# Nanobody replacements against Flavobacterium ParE

The target was the plasmid stabilization system protein ParE from an unclassified Flavobacterium.

Target sequence: MEKNLKVVWTDTAKNHLKTIFNYYKEKSIQGANNIKSEILGTTKNIHFREQYQRDEIEPEYRRIIVRDYKILYFVKDEVIYISKIFSTKRNL

Starting nanobody, numbered sequentially along the chain: QVQLVESGGGSVQAGGSLRLSCVASGDTFDIAVFGWFRQAPGKEREGVAALITSTGTTYYADSVKGRFTVSLDNAKNTVYLQMNSLKPEDTALYYCAALEFENFDKLDLDFYIYWGQGTQVTVSA

Predicted complex (target, then binder):
């Protein structure tokens, strides 16, 4: 039986989330709460090692797209590590 | 979705005690941390206490250590804040909150997603 893996945030990813939250908060607290909830909810729903495809630029990570943000994770010792979040607009 | 409903607020004289309750409903299996926050008039909301649901580990702001105790009744999905030796400075609107990841800073309100509506605690001199 396949079991859900634990999801843990790295300090880098926590800082990225806080930067994103603060960016939206200056426009609207409701909008900031919406993006925060979407990112946290999406990452909470990562249960399995290969649930998402590998990142094409950094293939040691797997990637999730939320709005214009890319969320990168990897698995180590049966733990999912949320490692980075950044805007896909900056990667053009 | 998680709903949080606080109760147990009221007025008490300095030195008195109150116990706040927060009932969680909905997708409660996703809750990793319960937090208590408060906001006094003219001040920013601040962390008071938190509890990790899986281990029972607790965290407290320095201003309440030794006076407040957070606890959890898993069978009822209810978290409590026992507040003893209350001071006028403890007067605030008290909020229950929930966090889905246990390795975030437990007293940083920016990481909490679910919030109750608050219950008023008033401590007279």
């Amino acid at each position: 039986m396949e079991k859900n893996l634990k999801v843990v945030w790295t300090d880098t990813a926590k800082n990225h989330l806080k930067t994103i939250f603060n960016y939206y908060k200056e426009k609207s607290i409701q909008g900031a709460n919406n993006i925060k909830s979407e990112i946290l909810g999406t990452t909470k729903n990562i249960h399995f090692r290969e649930q998402y495809q590998r990142d094409e630029i950094e293939p040691e990570y797997r990637r999730i797209i939320v709005r214009d943000y890319k969320i990168l994770y990897f698995v180590k010792d049966e733990v999912i590590y949320i490692s980075k979040i950044f805007s896909t607009k900056r990667n053009l | 979705q998680v709903q949080l409903v606080e109760s147990g607020g009221g007025s008490v004289q300095a030195g008195g005690s109150l116990r706040l309750s927060c009932v969680a409903s909905g997708d409660t299996f996703d809750i990793a941390v319960f937090g208590w926050f408060r906001q006094a008039p003219g001040k920013e909301r601040e962390g008071v206490a938190a509890l990790i649901t899986s281990t029972g580990t607790t965290y407290y702001a320095d201003s309440v250590k030794g006076r407040f105790t957070v606890s959890l009744d898993n069978a009822k999905n209810t978290v409590y804040l026992q507040m003893n030796s209350l001071k006028p400075e403890d007067t605030a609107l008290y909020y229950c909150a929930a966090l889905e990841f246990e390795n975030f800073d437990k007293l940083d309100l920016d990481f909490y997603i679910y919030w109750g509506q608050g219950t008023q605690v008033t401590v007279s001199a």

All structures and binding effects here were predicted from computer models, and none was measured.

## Round 1

F to L at position 104, in the nanobody's CDR3, scored about level with the starting design. The F104 ring had rested against target W9, K14 and L40; the smaller leucine kept W9 and K14 but lost L40. New contacts from binder N103 to target W9 and binder F111 to target K18 may have made up the difference. The starting design remained the running best.

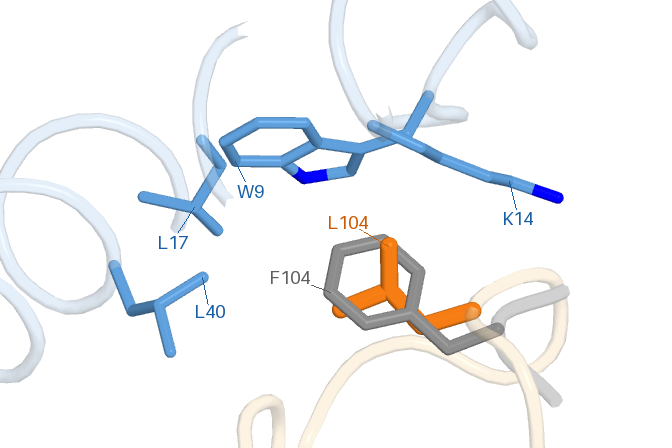
F to L at position 104 beside target W9, K14, L17 and L40, with the old side chain gray, the new one orange and target residues blue. Dashes in these pictures mark polar contacts in a single prediction; a bond that most other predictions lack is treated as absent in the text.

## Round 2

Two CDR3 replacements, N to W at position 103 and D to V at position 110, gave a much poorer predicted binder. Binder N103 had hydrogen-bonded through its side chain to the backbone of target W9, and through its backbone to target K14. Binder D110 had formed a salt bridge with target K18, lain against K18 and F21, and made a backbone hydrogen bond to K36. The variant could not be placed reliably, and the loss could not be assigned to either replacement.

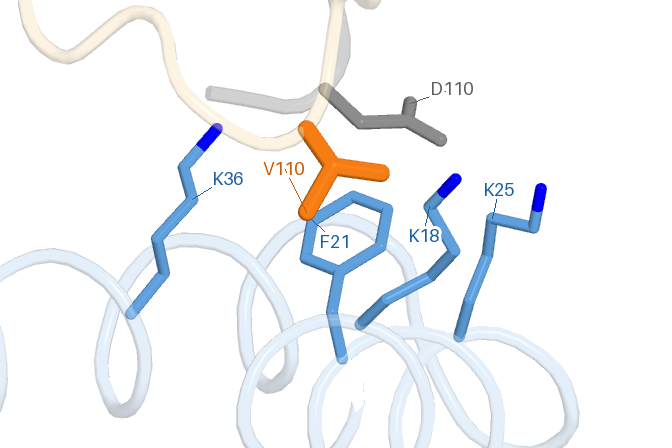
D to V at position 110, with target K18, F21, K25 and K36.

## Round 3

With F to Y at position 101 and F to L at position 104, the design ranked lower than the running best. Binder F101, also in CDR3, had sat among target V7, W9, L40, T43 and K44, a largely nonpolar patch where a strand meets a helix. The new binding geometry was uncertain. Since L104 alone had been neutral, suspicion fell on the tyrosine hydroxyl, which may suit that patch poorly, although Y101 was not tested separately.

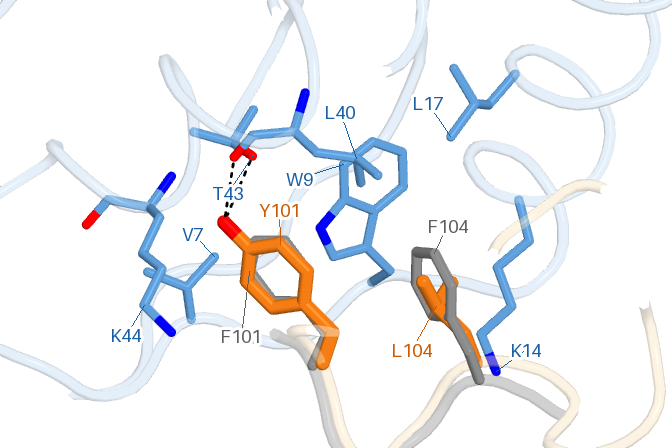
F to Y at position 101 and F to L at position 104, with target V7, W9, K14, L17, L40, T43 and K44.

## Round 4

N to A at position 103 scored far below the running best, with no dependable model of the complex. Alanine has no amide to hydrogen-bond with the backbone of target W9. Losing that link to the strand probably contributed, though it need not have been the whole cause.

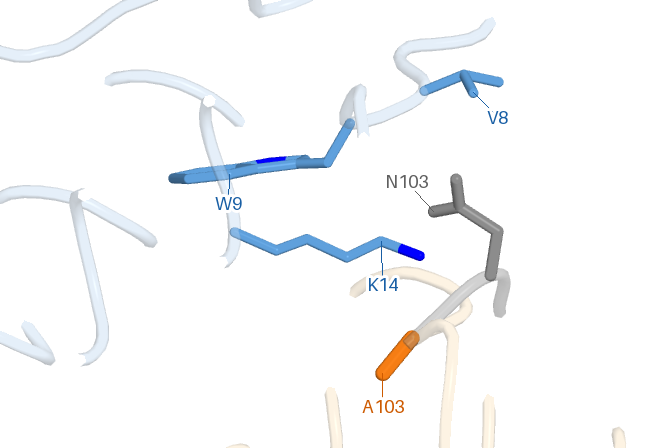
N to A at position 103, overlaid on the earlier design's pose, with target V8, W9 and K14.

## Round 5

The design with D to S at position 110 was a poorer predicted binder. Serine is small and polar, but lacks the negative charge that had paired binder D110 with K18 on a target helix. The lost salt bridge was a plausible cause, although the model was too uncertain to show which contacts survived.

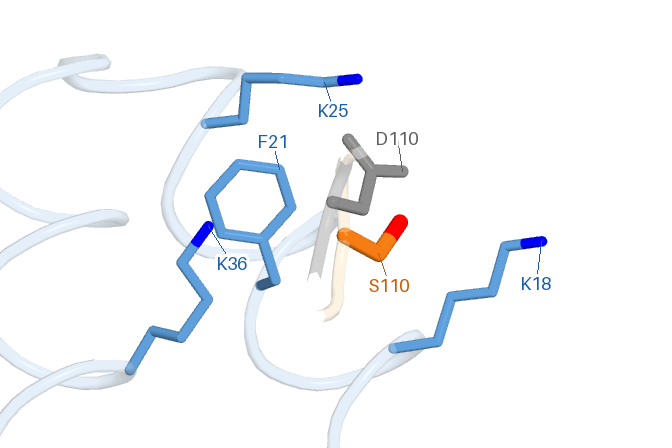
D to S at position 110, with target K18, F21, K25 and K36.

## Round 6

N to L at position 103 ranked far lower than the running best, and its placement was unresolved. Leucine is close to asparagine in size but cannot make a side-chain hydrogen bond to target W9. Filling the space was apparently no substitute for the amide.

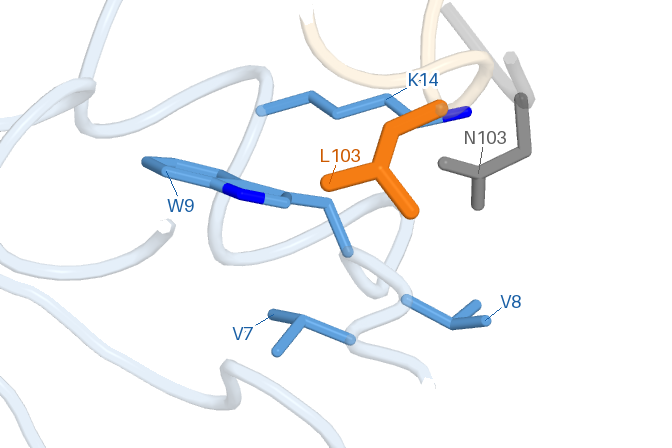
N to L at position 103, superposed on the earlier design's pose, with target V7, V8, W9 and K14.

## Round 7

D to V at position 30, in CDR1, together with I to V at position 113, in CDR3, produced a better predicted binder. Binder residue 30 only grazed target K44, both before and after. Binder I113 had leaned on target L40, whereas the shorter V113 met both S37 and L40 along the same helix. A closer fit there could explain the gain, but neither replacement was tested alone. Both were carried forward in the new running best.

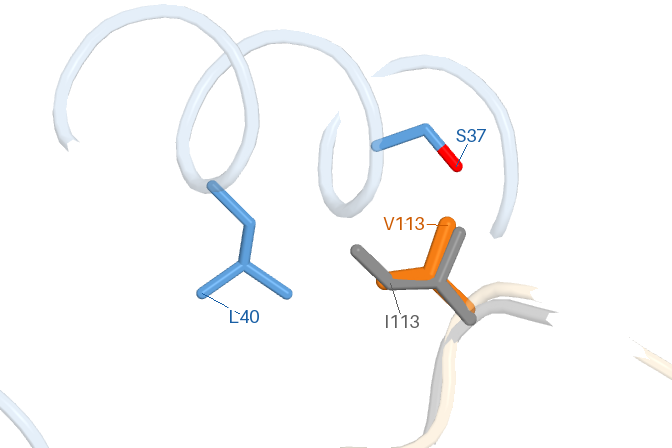
I to V at position 113, with target S37 and L40.

## Round 8

V to H at position 113 scored well below the new running best. The valine's contacts with target S37 and L40 gave way to a complex that could not be modelled with confidence. Histidine is bulkier and more polar, so this spot seemed to prefer an aliphatic side chain such as valine or isoleucine.

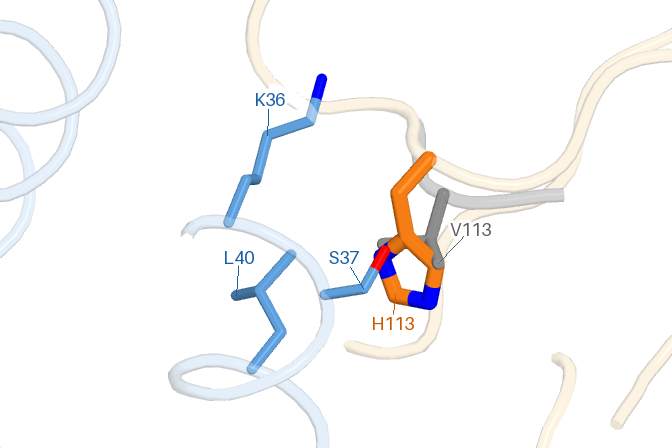
V to H at position 113, with target K36, S37 and L40.

## Round 9

After N to G at position 103, the design ranked lower. Glycine kept the backbone hydrogen bond to target K14 but lost the side-chain bond to target W9, while binder F104 gained a contact with target L17. The penalty was milder than for alanine or leucine. Glycine may allow a loop shape that those residues disfavor, though the contacts did not establish this.

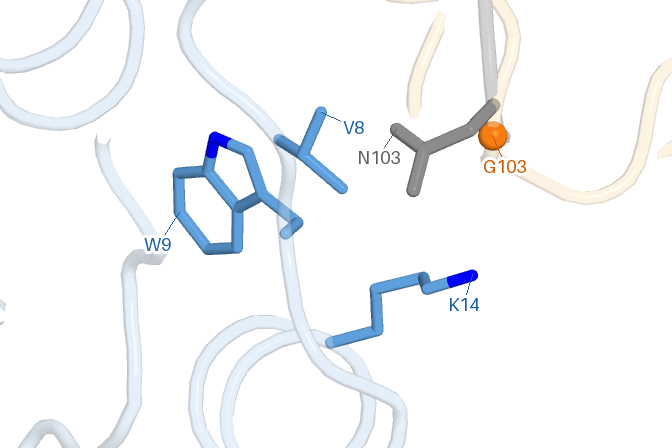
N to G at position 103, with target V8, W9 and K14.

## Round 10

E to I at position 102, in CDR3, made a far poorer predicted binder. Binder E102 had formed a salt bridge with K6, in a target loop just before the strand carrying V7 and W9. Isoleucine cannot pair with that charge, and its branched side chain might also constrain the binder loop. No trustworthy geometry emerged to separate these explanations.

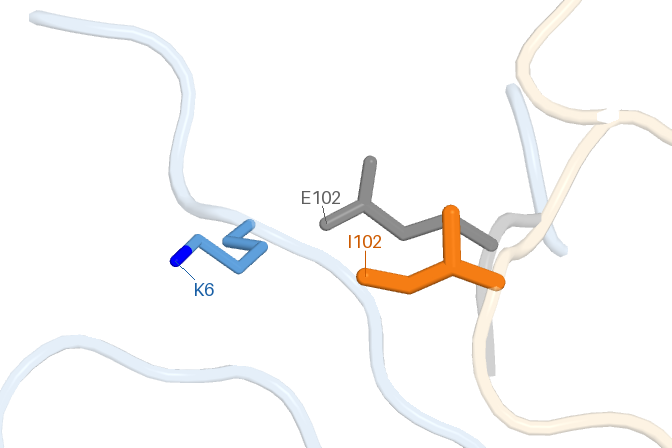
E to I at position 102, with target K6.

## Round 11

Combining E to Q at position 100 with Y to I at position 112 left the design ranked far lower. Both CDR3 residues had hydrogen-bonded through their backbones, binder E100 to target K44 and binder Y112 to target K36. Such bonds can in principle survive a change of side chain, so the old contacts did not explain the drop. The variant had no reliable placement, and either replacement could have been responsible.

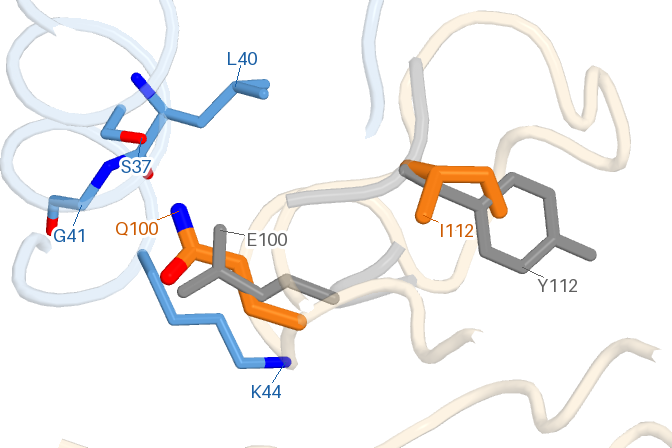
E to Q at position 100 and Y to I at position 112, overlaid on the earlier design's pose, with target S37, L40, G41 and K44.

## Round 12

E to L at position 100 scored far above the running best. Binder L100 kept the backbone hydrogen bond to target K44 and added side-chain packing against target L40 and K44. The glutamate had made no salt bridge with that lysine, so there was little charge pairing to lose. Leucine probably benefited from covering L40 and the hydrocarbon stretch of K44, extending the nonpolar patch used by binder F101. L100 joined V30 and V113 in the running best.

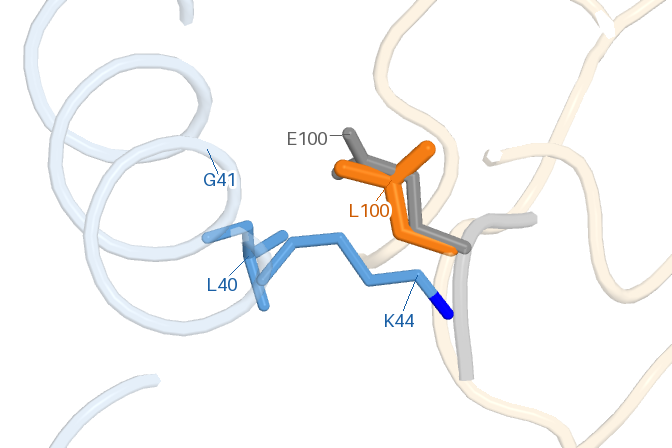
E to L at position 100, with target L40, G41 and K44.

## Round 13

F to Y at position 34, in CDR1, plus N to G at position 103 ranked about even with the running best. Neither aromatic residue at binder position 34 touched the target consistently. Binder G103 again lost the bond to target W9 and kept the one to target K14. The contacts did not show why glycine's earlier penalty had vanished; L100 or Y34 might have cushioned it. Neither of this round's replacements was kept.

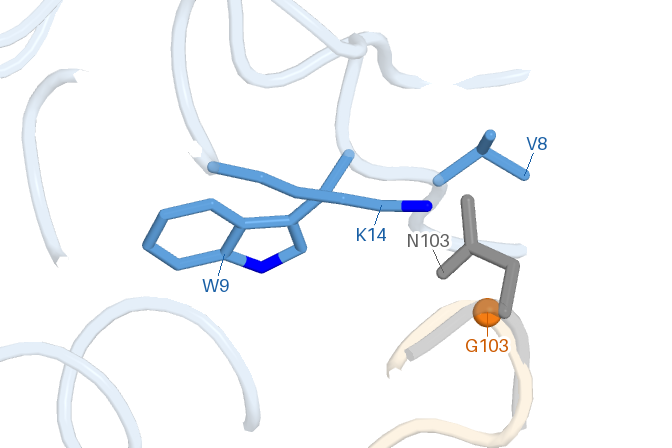
N to G at position 103, with target V8, W9 and K14.

## Round 14

A design carrying F to D at position 111 and Y to L at position 112 was a much poorer predicted binder, with an unresolved binding geometry. In the running best, CDR3 residue F111 lay against target L17 and K18, and binder Y112 made its backbone bond to target K36. Aspartate would put a charge where a ring had covered nonpolar surface. However, this was also the second large drop involving Y112, so the cause remained open.

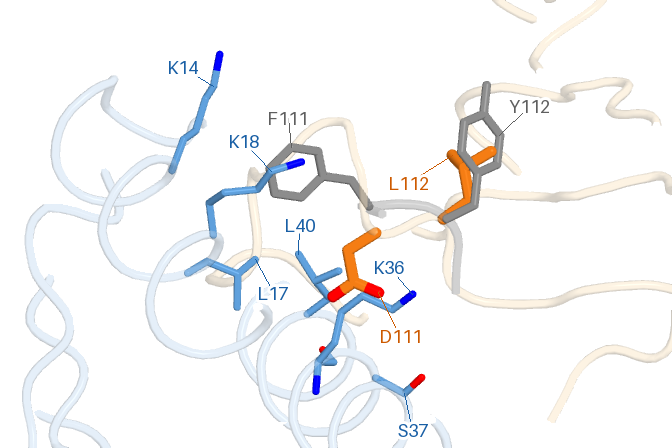
F to D at position 111 and Y to L at position 112, superposed on the earlier design's pose, with target K14, L17, K18, K36, S37 and L40.

## Round 15

D to S at position 110, now made alongside V30, L100 and V113, scored below the running best. This time the contacts could be read: binder S110 still touched target F21 and kept the backbone hydrogen bond to target K36, but the salt bridge with K18 was gone. Together with round 5, this suggested that the negative charge itself mattered.

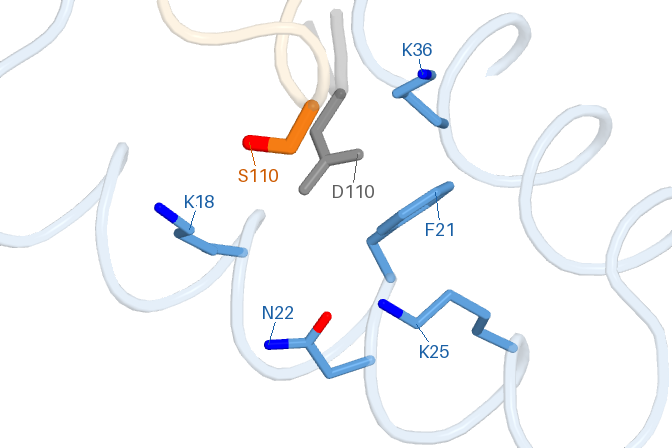
D to S at position 110, with target K18, F21, N22, K25 and K36.

## Round 16

A to G at position 32 left the ranking essentially unchanged. This CDR1 position had no persistent contact with the target as either residue, so removing a methyl group presumably altered little at the interface. The running best kept A32.

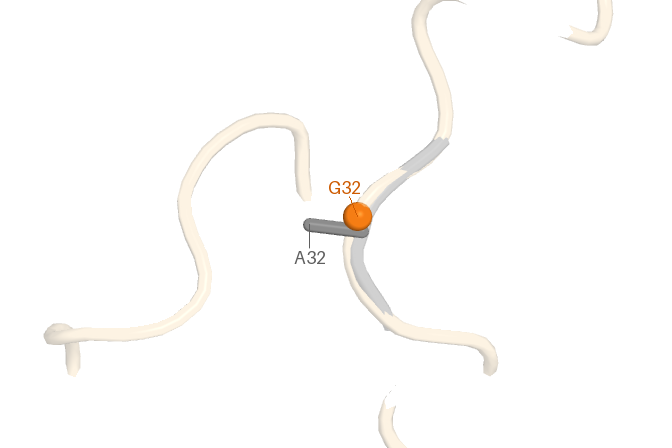
A to G at position 32, with no target residue near enough to be drawn.

## Round 17

N to L at position 103 paired with F to L at position 104 ranked much lower and yielded no credible placement. It removed both the amide that bonded to target W9 and the ring that rested on target W9, K14 and L40. On the starting design, L103 alone had caused a large drop and L104 had been neutral, making position 103 the likelier cause.

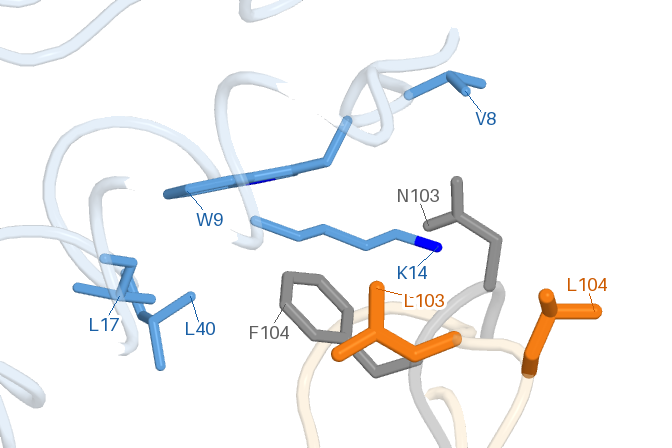
N to L at position 103 and F to L at position 104, overlaid on the earlier design's pose, with target V8, W9, K14, L17 and L40.

## Round 18

With F to L at position 101, the design scored far below the running best and its position on the target became uncertain. Leucine is nonpolar, but lacks the broad, flat ring that had spanned target V7, W9, L40, T43 and K44. Size and shape therefore seemed to matter here as well as hydrophobicity.

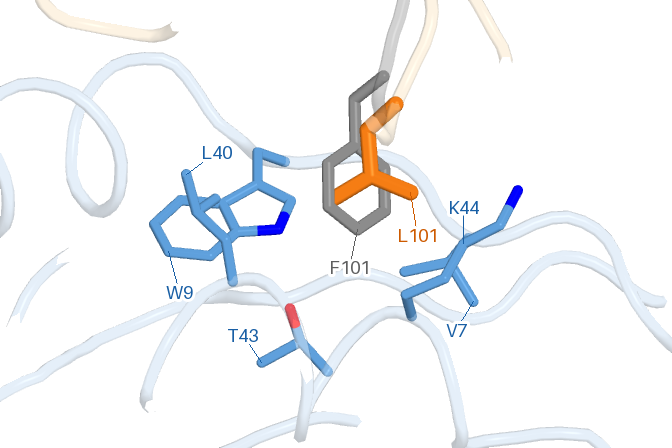
F to L at position 101, with target V7, W9, L40, T43 and K44.

## Round 19

F to Q at position 101 also gave a far poorer predicted binder that could not be placed reliably. Glutamine exchanged the ring for a flexible polar chain, probably a poor match for target V7, W9 and L40. Along with the tyrosine and leucine variants, this pointed to a preference for an aromatic ring without a polar group.

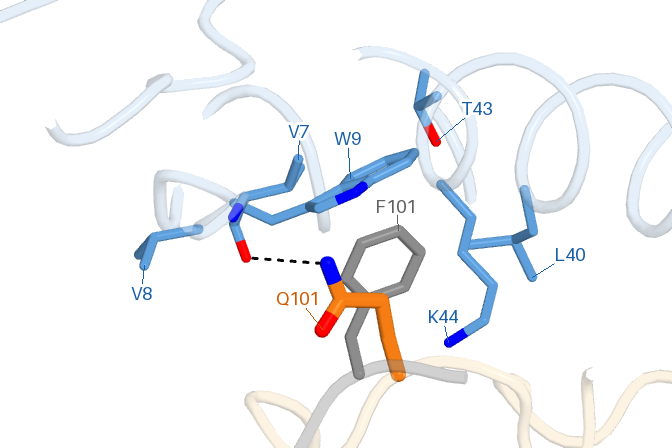
F to Q at position 101, with target V7, V8, W9, L40, T43 and K44.

## The final design and what the target wants

The best design overall came from round 12, carrying D to V at position 30, E to L at position 100 and I to V at position 113. It was a far better predicted binder than the start, with moderate confidence in the modelled interface.

Final sequence: QVQLVESGGGSVQAGGSLRLSCVASGDTFVIAVFGWFRQAPGKEREGVAALITSTGTTYYADSVKGRFTVSLDNAKNTVYLQMNSLKPEDTALYYCAALLFENFDKLDLDFYVYWGQGTQVTVSA

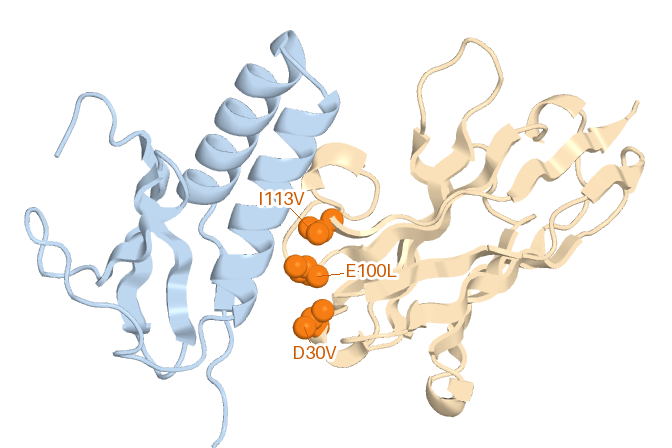
The final complex, with the target pale blue, the binder pale orange and side chains that differ from the start as orange spheres.

The predictions favored an interface carried by CDR3, with a nonpolar center. Binder position 101 needed phenylalanine against target V7, W9, L40, T43 and K44. Leucine at binder position 100, covering target L40 and K44, gave the clearest gain. Binder position 113 suited an aliphatic residue near target S37 and L40, although valine's benefit was not separated from that of V30, which rested against target K44 in the final model. Binder position 104 accepted phenylalanine or leucine.

Around that center, the predictions favored acidic residues facing target lysines: binder E102 with K6 and binder D110 with K18. Binder D108 also paired with K18 but was never varied. Asparagine was the safest choice at binder position 103, bonding to the backbone of target W9, with glycine tolerated in one setting. Binder F111 and Y112 seemed worth keeping, though they were replaced only in combinations.

The replacements to avoid, on these predictions, were those that removed the salt bridges, put alanine or a bulky nonpolar residue at position 103, took the ring from position 101 or placed histidine at position 113.